User: The target is the phage head-tail adapter protein from Clostridiaceae.

Target sequence: MSINSNMKPIMLQKKGKVKSPTGAPKEQWVDVKIINVAIFKTNDMLNTNSTKYNESSHTGLTFYKDVKEGINRLIKDNLVYNVTSANSQGRLNNLLLKVVDTNV

Starting nanobody: EVQLVESGGGLVQPGGSLTLSCAASGFTFKLRSMAWYRQAPGKKRELVAAIDTDGDAFYMDSVKGRFTISRDNAKNSVYLQMNSLRAEDTAVYYCARYDGGDTPRRSWGQGTLVTVSS

Predicted complex (target, then binder):
């Protein structure tokens, strides 16, 4: 299967500062860009030399370059994925992702 | 009290055009990506098009080149221009805030029916 057939639009977000009703700043997640990403579960039986890979729940592949680890998260189908690594090589940006609970 | 009110549906012949509109209230419209979804009889609701806060658009493959999503932040509105309509485009169309992916998770209003028939 081609990588393009697995790419789906998802919501890229970042923590932004907005004003509360009283004018005080508060942080909330805001939409940045809809990007196409192919997301795959990591193989948790696979042990690699990469500690970040071994601790991730998913990997992502995208042509979108402006994804920053520790800053951005991805939203897809009621799931939140924190970006724990972004490694851009050639035309692809390789992401390591950690799925988190959406209940907050 | 988020409200999304779709309008503009109707009966058209194959090859025809329609413009759908969606009026939004109850949230900060300019900070949210928006989407159109559709549901044909007996089928799952599916993503048709999405538009981010910068106005950049994404389309499902079957509508690319025929449909155009747009937004007007001053009017809190999102639109879907549908050209070259085909029978397969027959569905109820819903607008929604876009939360990524293909599967809608939010309740919408009634939607607006588009029927493409000879």
């Amino acid at each position: 299967m081609s990588i393009n057939s697995n790419m789906k639009p998802i919501m890229l977000q970042k923590k932004g500062k907005v004003k509360s009703p009283t004018g005080a700043p508060k942080e909330q997640w805001v939409d940045v860009k809809i990007i196409n990403v192919a997301i795959f579960k990591t193989n948790d039986m696979l042990n690699t030399n990469s500690t970040k890979y071994n601790e991730s729940s998913h990997t992502g592949l995208t042509f979108y370059k402006d994804v920053k680890e520790g800053i951005n998260r991805l939203i897809k189908d009621n799931l939140v994925y924190n970006v724990t690594s972004a490694n851009s090589q050639g035309r692809l940006n390789n992401l390591l992702l950690k799925v988190v609970d959406t209940n907050v | 009290e988020v409200q999304l009110v779709e309008s503009g549906g109707g009966l058209v012949q194959p090859g025809g055009s329609l413009t759908l509109s969606c009026a939004a209230s109850g949230f900060t419209f300019k900070l949210r990506s928006m989407a159109w979804y559709r549901q044909a009889p007996g089928k799952k609701r599916e993503l048709v098009a999405a538009i981010d806060t910068d106005g950049d658009a994404f389309y499902m493959d079957s509508v690319k080149g025929r449909f155009t999503i747009s937004r007007d932040n001053a009017k809190n509105s999102v639109y879907l221009q549908m050209n070259s309509l085909r029978a397969e485009d027959t569905a109820v169309y819903y607008c929604a805030r876009y939360d990524g992916g293909d599967t809608p998770r939010r309740s919408w209003g009634q939607g607006t029916l588009v029927t493409v028939s000879s």

Reply: Every structure and binding outcome here is a computed prediction, and nothing is measured.

User: Numbering each chain sequentially, are the binder mutations Phe58 to Val, Tyr98 to Trp and Asp102 to Tyr together neutral for binding?

Reply: No, they are predicted to be highly detrimental, so the starting design remains the reference. There, binder Phe58 in CDR2 rests on target Pro9 and Asn36. In CDR3, Tyr98 touches target Ile34 and hydrogen bonds to the Pro9 backbone, while the Asp102 backbone bonds to target Asp77. The variant has no reliable pose, and no single mutation can be blamed.

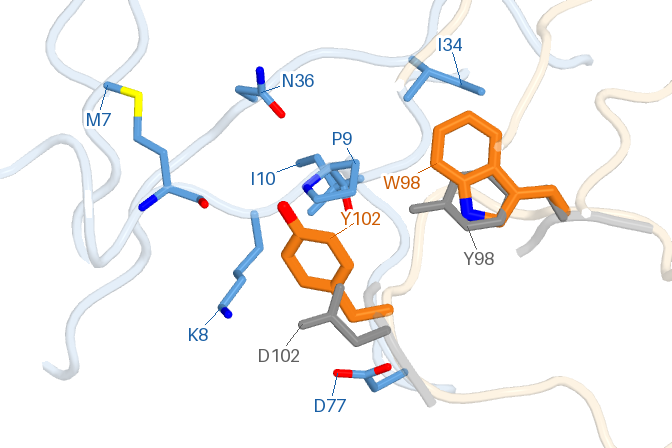
Tyr98 to Trp and Asp102 to Tyr overlaid on the reference near target Pro9, Ile34 and Asp77, with old side chains gray, new ones orange and target residues blue. The close-ups each come from a single predicted structure, whose polar contacts are dashed; the text counts only contacts that most of the models share.

User: Is the Asp52 to Tyr variant a better binder than the reference?

Reply: No, it is predicted to be far poorer. Binder Asp52 in CDR2 lies against target Lys33 and Ile34 and forms a salt bridge with the lysine. Tyrosine removes the charge and adds bulk, and either could explain why no dependable complex emerges.

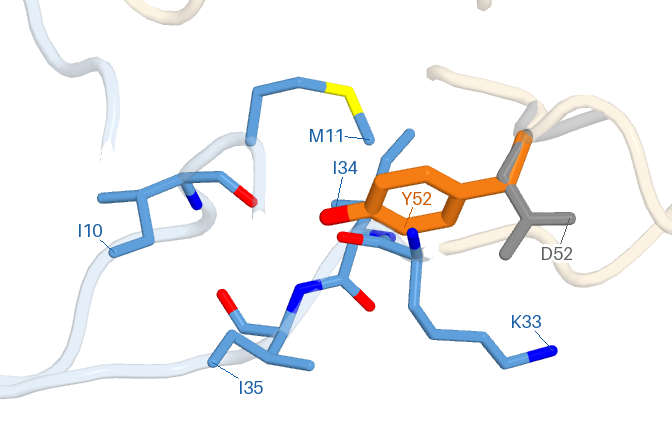
Asp52 to Tyr overlaid on the reference near target Lys33 and Ile34.

User: Does Phe58 to Gly tend to improve or spoil binding?

Reply: It is predicted to spoil it badly. Glycine removes the ring that covers target Pro9 and Asn36, and the binder's placement becomes uncertain. This reference seems to depend on that packing.

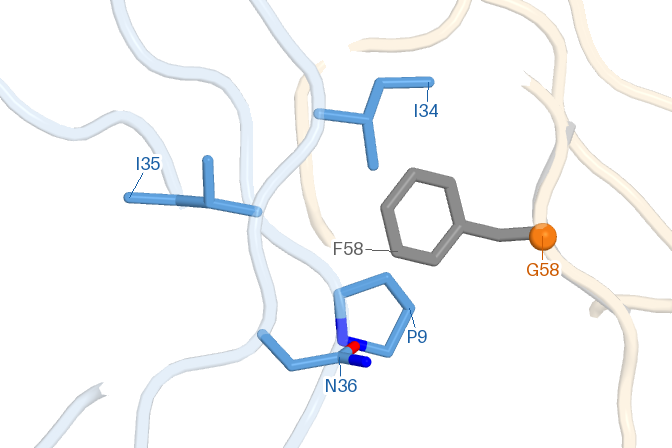
Phe58 to Gly overlaid on the reference near target Pro9 and Asn36.

User: State whether combining Asp54 to Tyr, Gly101 to Val and Arg105 to Tyr is favourable or unfavourable.

Reply: Strongly unfavourable, by prediction. In the reference, binder Asp54 pairs with target Lys33, Gly101 shares a backbone hydrogen bond with target Pro9, and Arg105 grazes target Asn78. The variant finds no convincing fit. A lost salt bridge or a less flexible CDR3 could be responsible, but the effects cannot be separated.

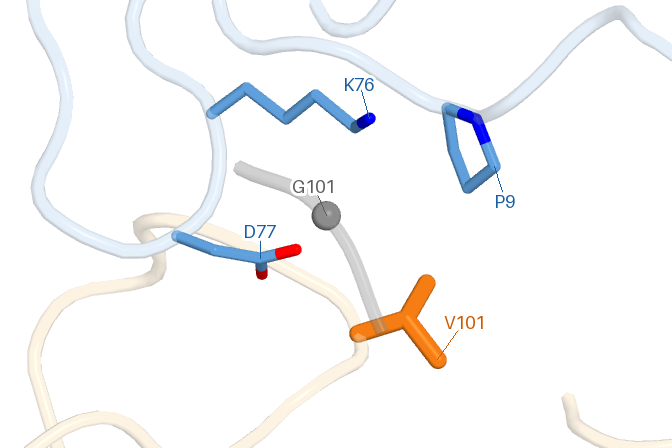
Gly101 to Val with target Pro9, Lys76 and Asp77.

User: Is Tyr98 to Phe a neutral change as far as binding goes?

Reply: No, it is predicted to be beneficial, and this variant becomes the reference. Without its hydroxyl, the binder residue gives up the hydrogen bond to the target Pro9 backbone. The ring keeps target Ile34 and now also nestles against Pro9, Ile10 and Met11. This broader nonpolar contact probably outweighs the lost bond in this pose.

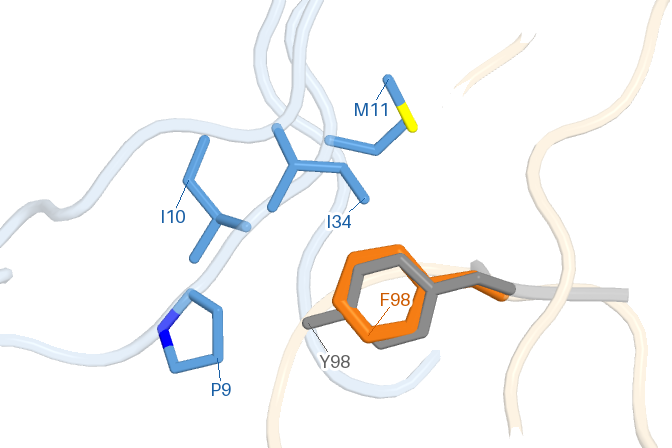
Tyr98 to Phe with target Pro9, Ile10, Met11 and Ile34.

User: Does adding Thr53 to Ile, Phe58 to Gly and Arg106 to Leu make a better binder?

Reply: Yes, it is predicted to bind better, and all three mutations join the reference. Binder Arg106 has no lasting contact, whereas Leu106 leans on target Asp77 and hydrogen bonds through its backbone to target Asn78. Position 53 only brushes target Asp31, before and after. Gly58 skims target Pro9 and Ile34 in place of the ring's packing on Pro9.

The binder also repositions. Its Arg32 gains a hydrogen bond to the target Trp29 backbone, Tyr37 gains one to target Asp77, and Ala50 meets target Ile34, while Phe98 leaves target Pro9, Ile10 and Ile34. The new arrangement may be why Gly58 is now tolerated, though no one mutation can take the credit.

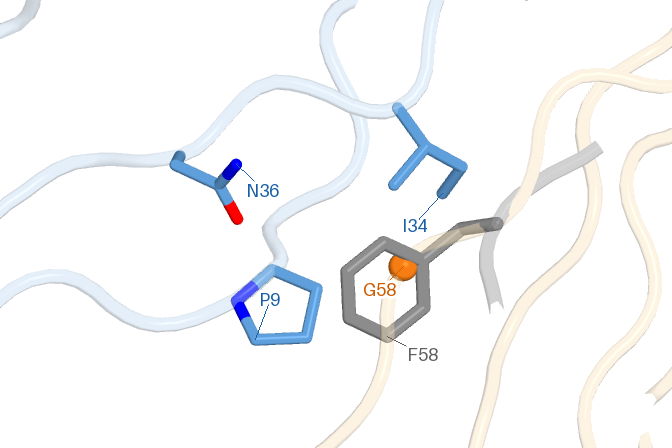
Phe58 to Gly with target Pro9, Ile34 and Asn36.

User: Does Asp102 to Asn improve or spoil binding?

Reply: It is expected to spoil it severely. Both binder residues hydrogen bond to target Trp29, although elsewhere binder Leu47 loses its contact with target Pro9. The missing negative charge may matter, but the contacts do not explain so large a drop.

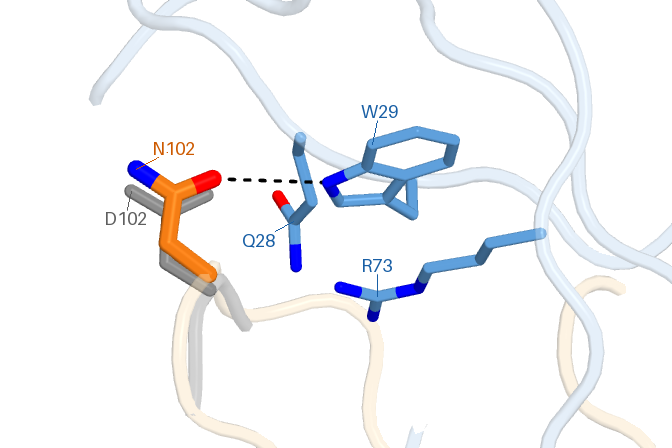
Asp102 to Asn with target Gln28, Trp29 and Arg73.

User: State whether Phe98 to Val is favourable or unfavourable for binding.

Reply: Very unfavourable in the prediction. Binder Phe98 now sits against target Met11 and Ile75, and with valine there is no trustworthy pose. Valine is also hydrophobic, but is probably too short to span those two side chains.

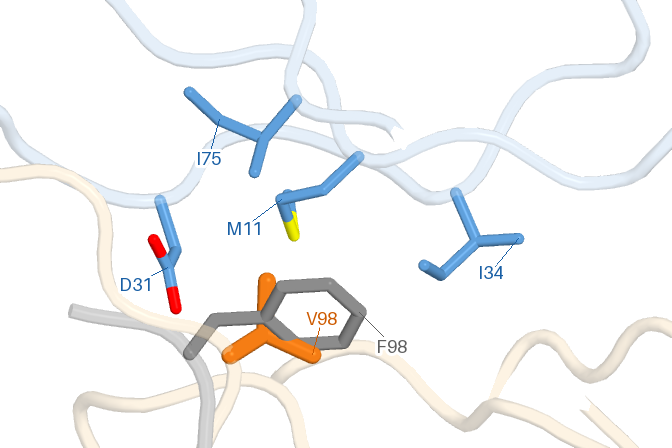
Phe98 to Val overlaid on the reference near target Met11 and Ile75.

User: Are Asp52 to Glu, Ile53 to Thr and Leu106 to Ala neutral as a set?

Reply: No, they are computed to be very detrimental, leaving the complex unresolved. In the reference, binder Asp52 both pairs with target Lys33 and hydrogen bonds to the Ile34 backbone. Glutamate keeps the charge but may be too long for that geometry. Alanine trims the side chain resting on target Asp77, while Ile53 has only a faint contact with target Asp31 to lose. Their individual shares are unknown.

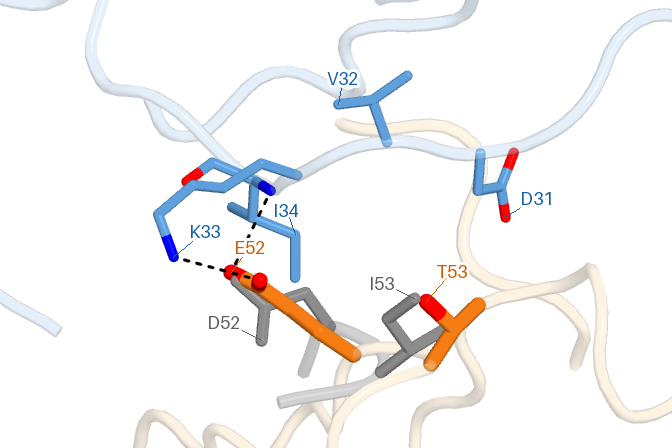
Asp52 to Glu and Ile53 to Thr with target Asp31, Lys33 and Ile34.

User: Is the Ala50 to Ser variant a better binder than the reference?

Reply: No, it is modelled as a much poorer one. The methyl group of binder Ala50 touches target Ile34, and the serine variant cannot be placed with confidence. A hydroxyl there would plausibly shed water without finding a hydrogen bond partner in return.

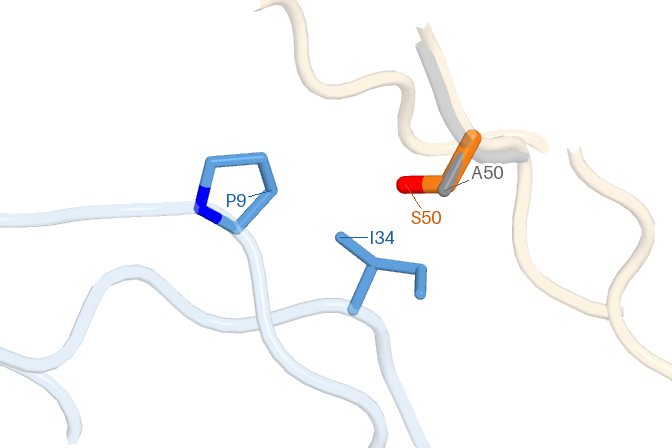
Ala50 to Ser overlaid on the reference near target Pro9 and Ile34.

User: Do Asp52 to Tyr, Gly101 to Tyr and Leu106 to Tyr together improve or spoil binding?

Reply: They are predicted to spoil it greatly. In the reference, binder Asp52 holds target Lys33 and Ile34, the Gly101 backbone bonds to target Arg73, and Leu106 engages target Asp77 and Asn78. Three large rings may crowd these sites, but the variant offers no firm pose to confirm that.

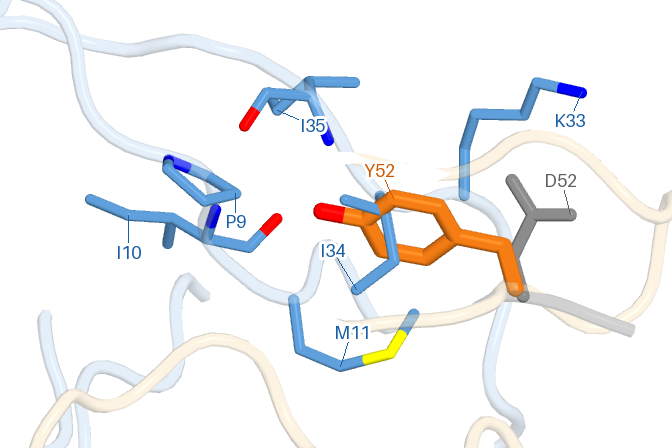
Asp52 to Tyr overlaid on the reference near target Met11, Lys33 and Ile34.

User: State whether Asp52 to Tyr alone is favourable or unfavourable in this reference.

Reply: Its predicted effect is strongly unfavourable. The carboxylate that links target Lys33 and the Ile34 backbone is gone, and again no credible complex forms. The mutation is damaging in both binding arrangements, which suggests that binder Asp52 anchors each.

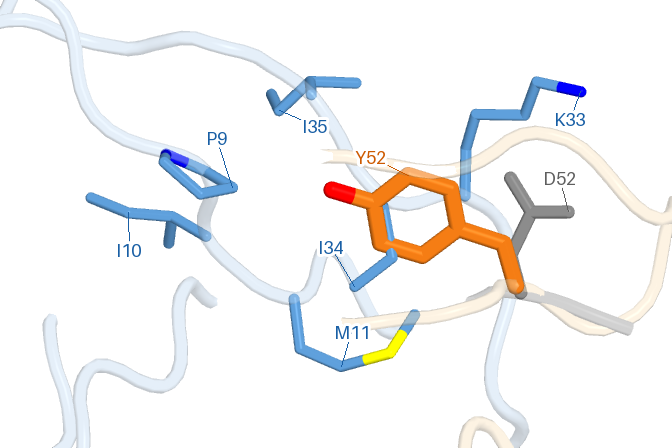
Asp52 to Tyr overlaid on the reference near target Lys33, Ile34 and Ile35.

User: Is Phe98 to Ser neutral for binding?

Reply: No, it is predicted to be highly detrimental. Small, polar serine is poorly suited to replace a ring against target Met11 and Ile75, and the binder has no settled position. As with valine, the likely cost is lost hydrophobic coverage.

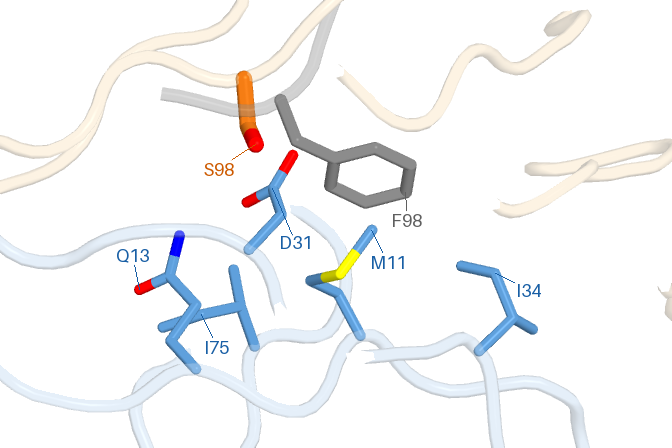
Phe98 to Ser with target Met11, Gln13 and Ile75.

User: Does Arg97 to Asn give a better binder than the reference?

Reply: No, a far poorer one is predicted. Binder Arg97 makes no persistent contact with the target and the variant's pose is uncertain, so the contacts give no explanation. The arginine might help hold CDR3 in shape.

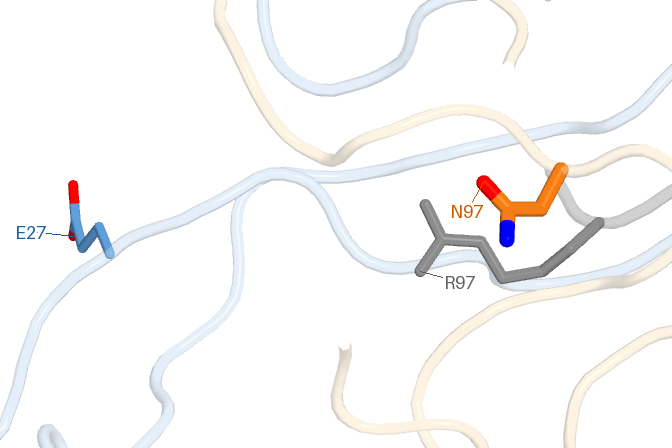
Arg97 to Asn with target Glu27.

User: Does the combination of Arg32 to Ser, Phe98 to Ile and Asp102 to Leu improve or spoil binding?

Reply: It is expected to spoil it badly. Binder Arg32 in CDR1 forms a salt bridge with target Asp31 and bonds to the Trp29 backbone, Phe98 covers target Met11 and Ile75, and Asp102 bonds to target Trp29. The variant removes two charges and a ring at once and has no reliable fit, so any of them could matter.

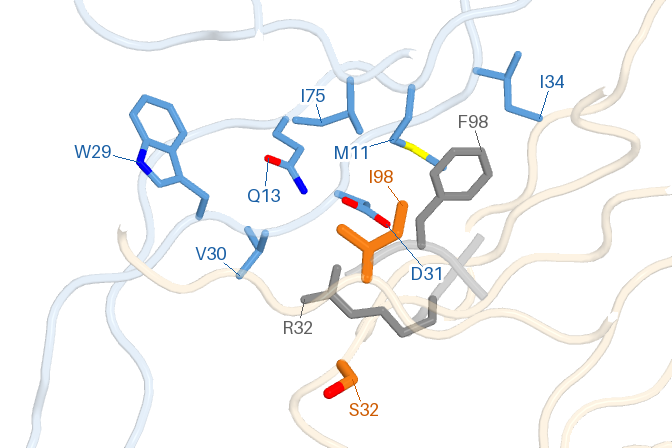
Phe98 to Ile and Arg32 to Ser with target Met11, Trp29, Asp31 and Ile75.

User: State whether Phe98 to Tyr is favourable or unfavourable.

Reply: Favourable, according to the prediction, and this variant becomes the reference. Binder Tyr98 lies against target Met11 and Ile75 just as phenylalanine does, so the contacts do not account for the gain. Phenylalanine is preferred earlier, when the ring faces target Pro9 and Ile34, which suggests that the hydroxyl's value depends on its surroundings.

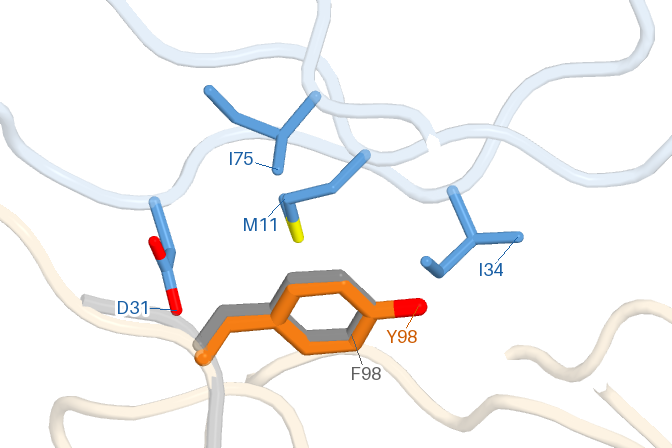
Phe98 to Tyr with target Met11, Asp31 and Ile75.

User: Are Asp52 to Thr, Tyr59 to Phe and Asp99 to Tyr together a neutral change?

Reply: No, they are predicted to be very detrimental. Binder Thr52 touches target Met11 instead of holding Lys33 and Ile34. Position 99 loses its backbone hydrogen bond to target Gln13, and position 59 stays peripheral, brushing target Asn36 as well as Pro9. Binder Arg32 also loses its bonds to target Trp29 and Asp31, and Ser33 leaves target Met11. The polar network seems to loosen across all three loops.

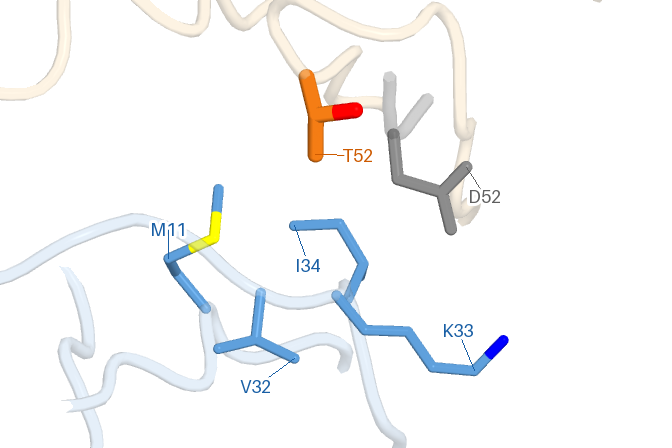
Asp52 to Thr with target Met11, Lys33 and Ile34.

User: Is the Asp52 to Ile variant a better binder than the reference?

Reply: No, it is predicted to be poorer. Binder Ile52 rests against target Met11 and Lys33 but cannot make aspartate's salt bridge or its hydrogen bond to the Ile34 backbone. The binder moves, breaking the bonds from Arg32 to target Trp29 and Asp31 and the contact from Ser33 to target Met11. New packing, including binder Pro104 on target Ile75, may partly compensate.

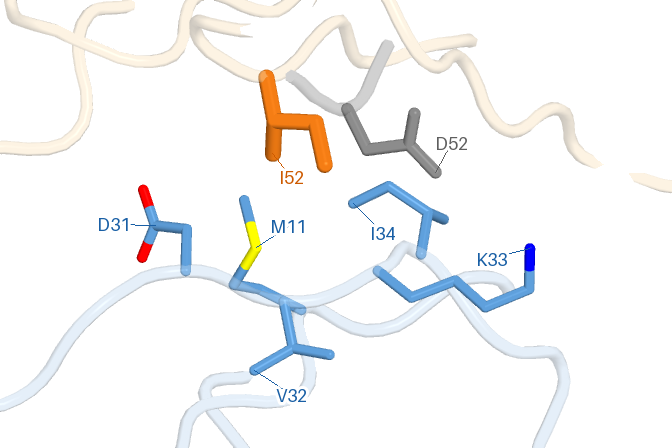
Asp52 to Ile with target Met11, Lys33 and Ile34.

User: Does Leu106 to Ile tend to improve or spoil binding?

Reply: It is predicted to spoil it sharply. Binder Ile106 still touches target Asp77, but the backbone hydrogen bond to target Asn78 disappears. Isoleucine branches closer to the main chain, which may disfavour the conformation that bond needs.

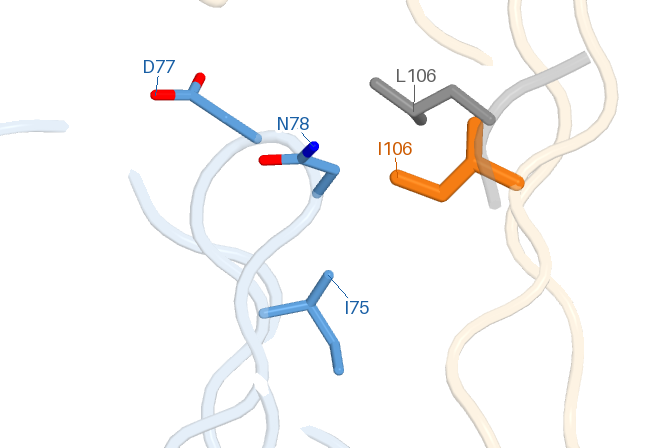
Leu106 to Ile with target Ile75, Asp77 and Asn78.

User: Which design is best overall, and what does this target want from a binder?

Reply: The best carries Thr53 to Ile, Phe58 to Gly and Arg106 to Leu, with position 98 back at tyrosine. It is predicted to bind far better than the start, with a confidently modelled interface.

Final sequence: EVQLVESGGGLVQPGGSLTLSCAASGFTFKLRSMAWYRQAPGKKRELVAAIDIDGDAGYMDSVKGRFTISRDNAKNSVYLQMNSLRAEDTAVYYCARYDGGDTPRLSWGQGTLVTVSS

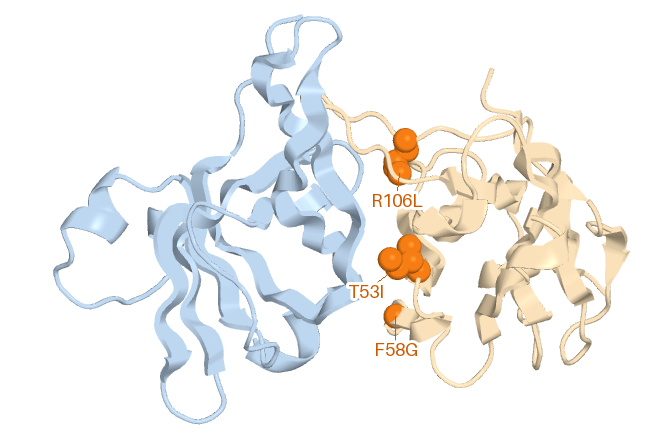
The final complex, with the target pale blue, the binder pale orange and side chains that differ from the start as orange spheres.

The predictions favour complementary charges along the target strand holding Asp31 and Lys33. Binder Arg32 and Ser33 engage the aspartate, while binder Asp52, Asp54 and Asp56 surround the lysine. The evidence is clearest at position 52, where a short acidic side chain also reaches the target Ile34 backbone, and every variant replacing it fares worse.

They also favour an aromatic ring at binder position 98, preferably tyrosine in this pose, over target Met11 and Ile75, a small nonpolar Ala50 against target Ile34, and Leu106 beside target Asp77 and Asn78. The backbone of binder residues 99 to 101 bonds to target Gln13, Trp29 and Arg73. The framework contributes too, with Tyr37 at target Asp77 and Leu47 and Met60 at target Pro9.

The changes to avoid are uncharged or bulky residues at binder position 52, small residues at 98, a hydroxyl at 50 and branching next to the backbone at 106. The predictions also favour keeping binder Arg97 and Asp102, although contacts do not explain why, and Asp102 ends up near the like charge of target Glu27.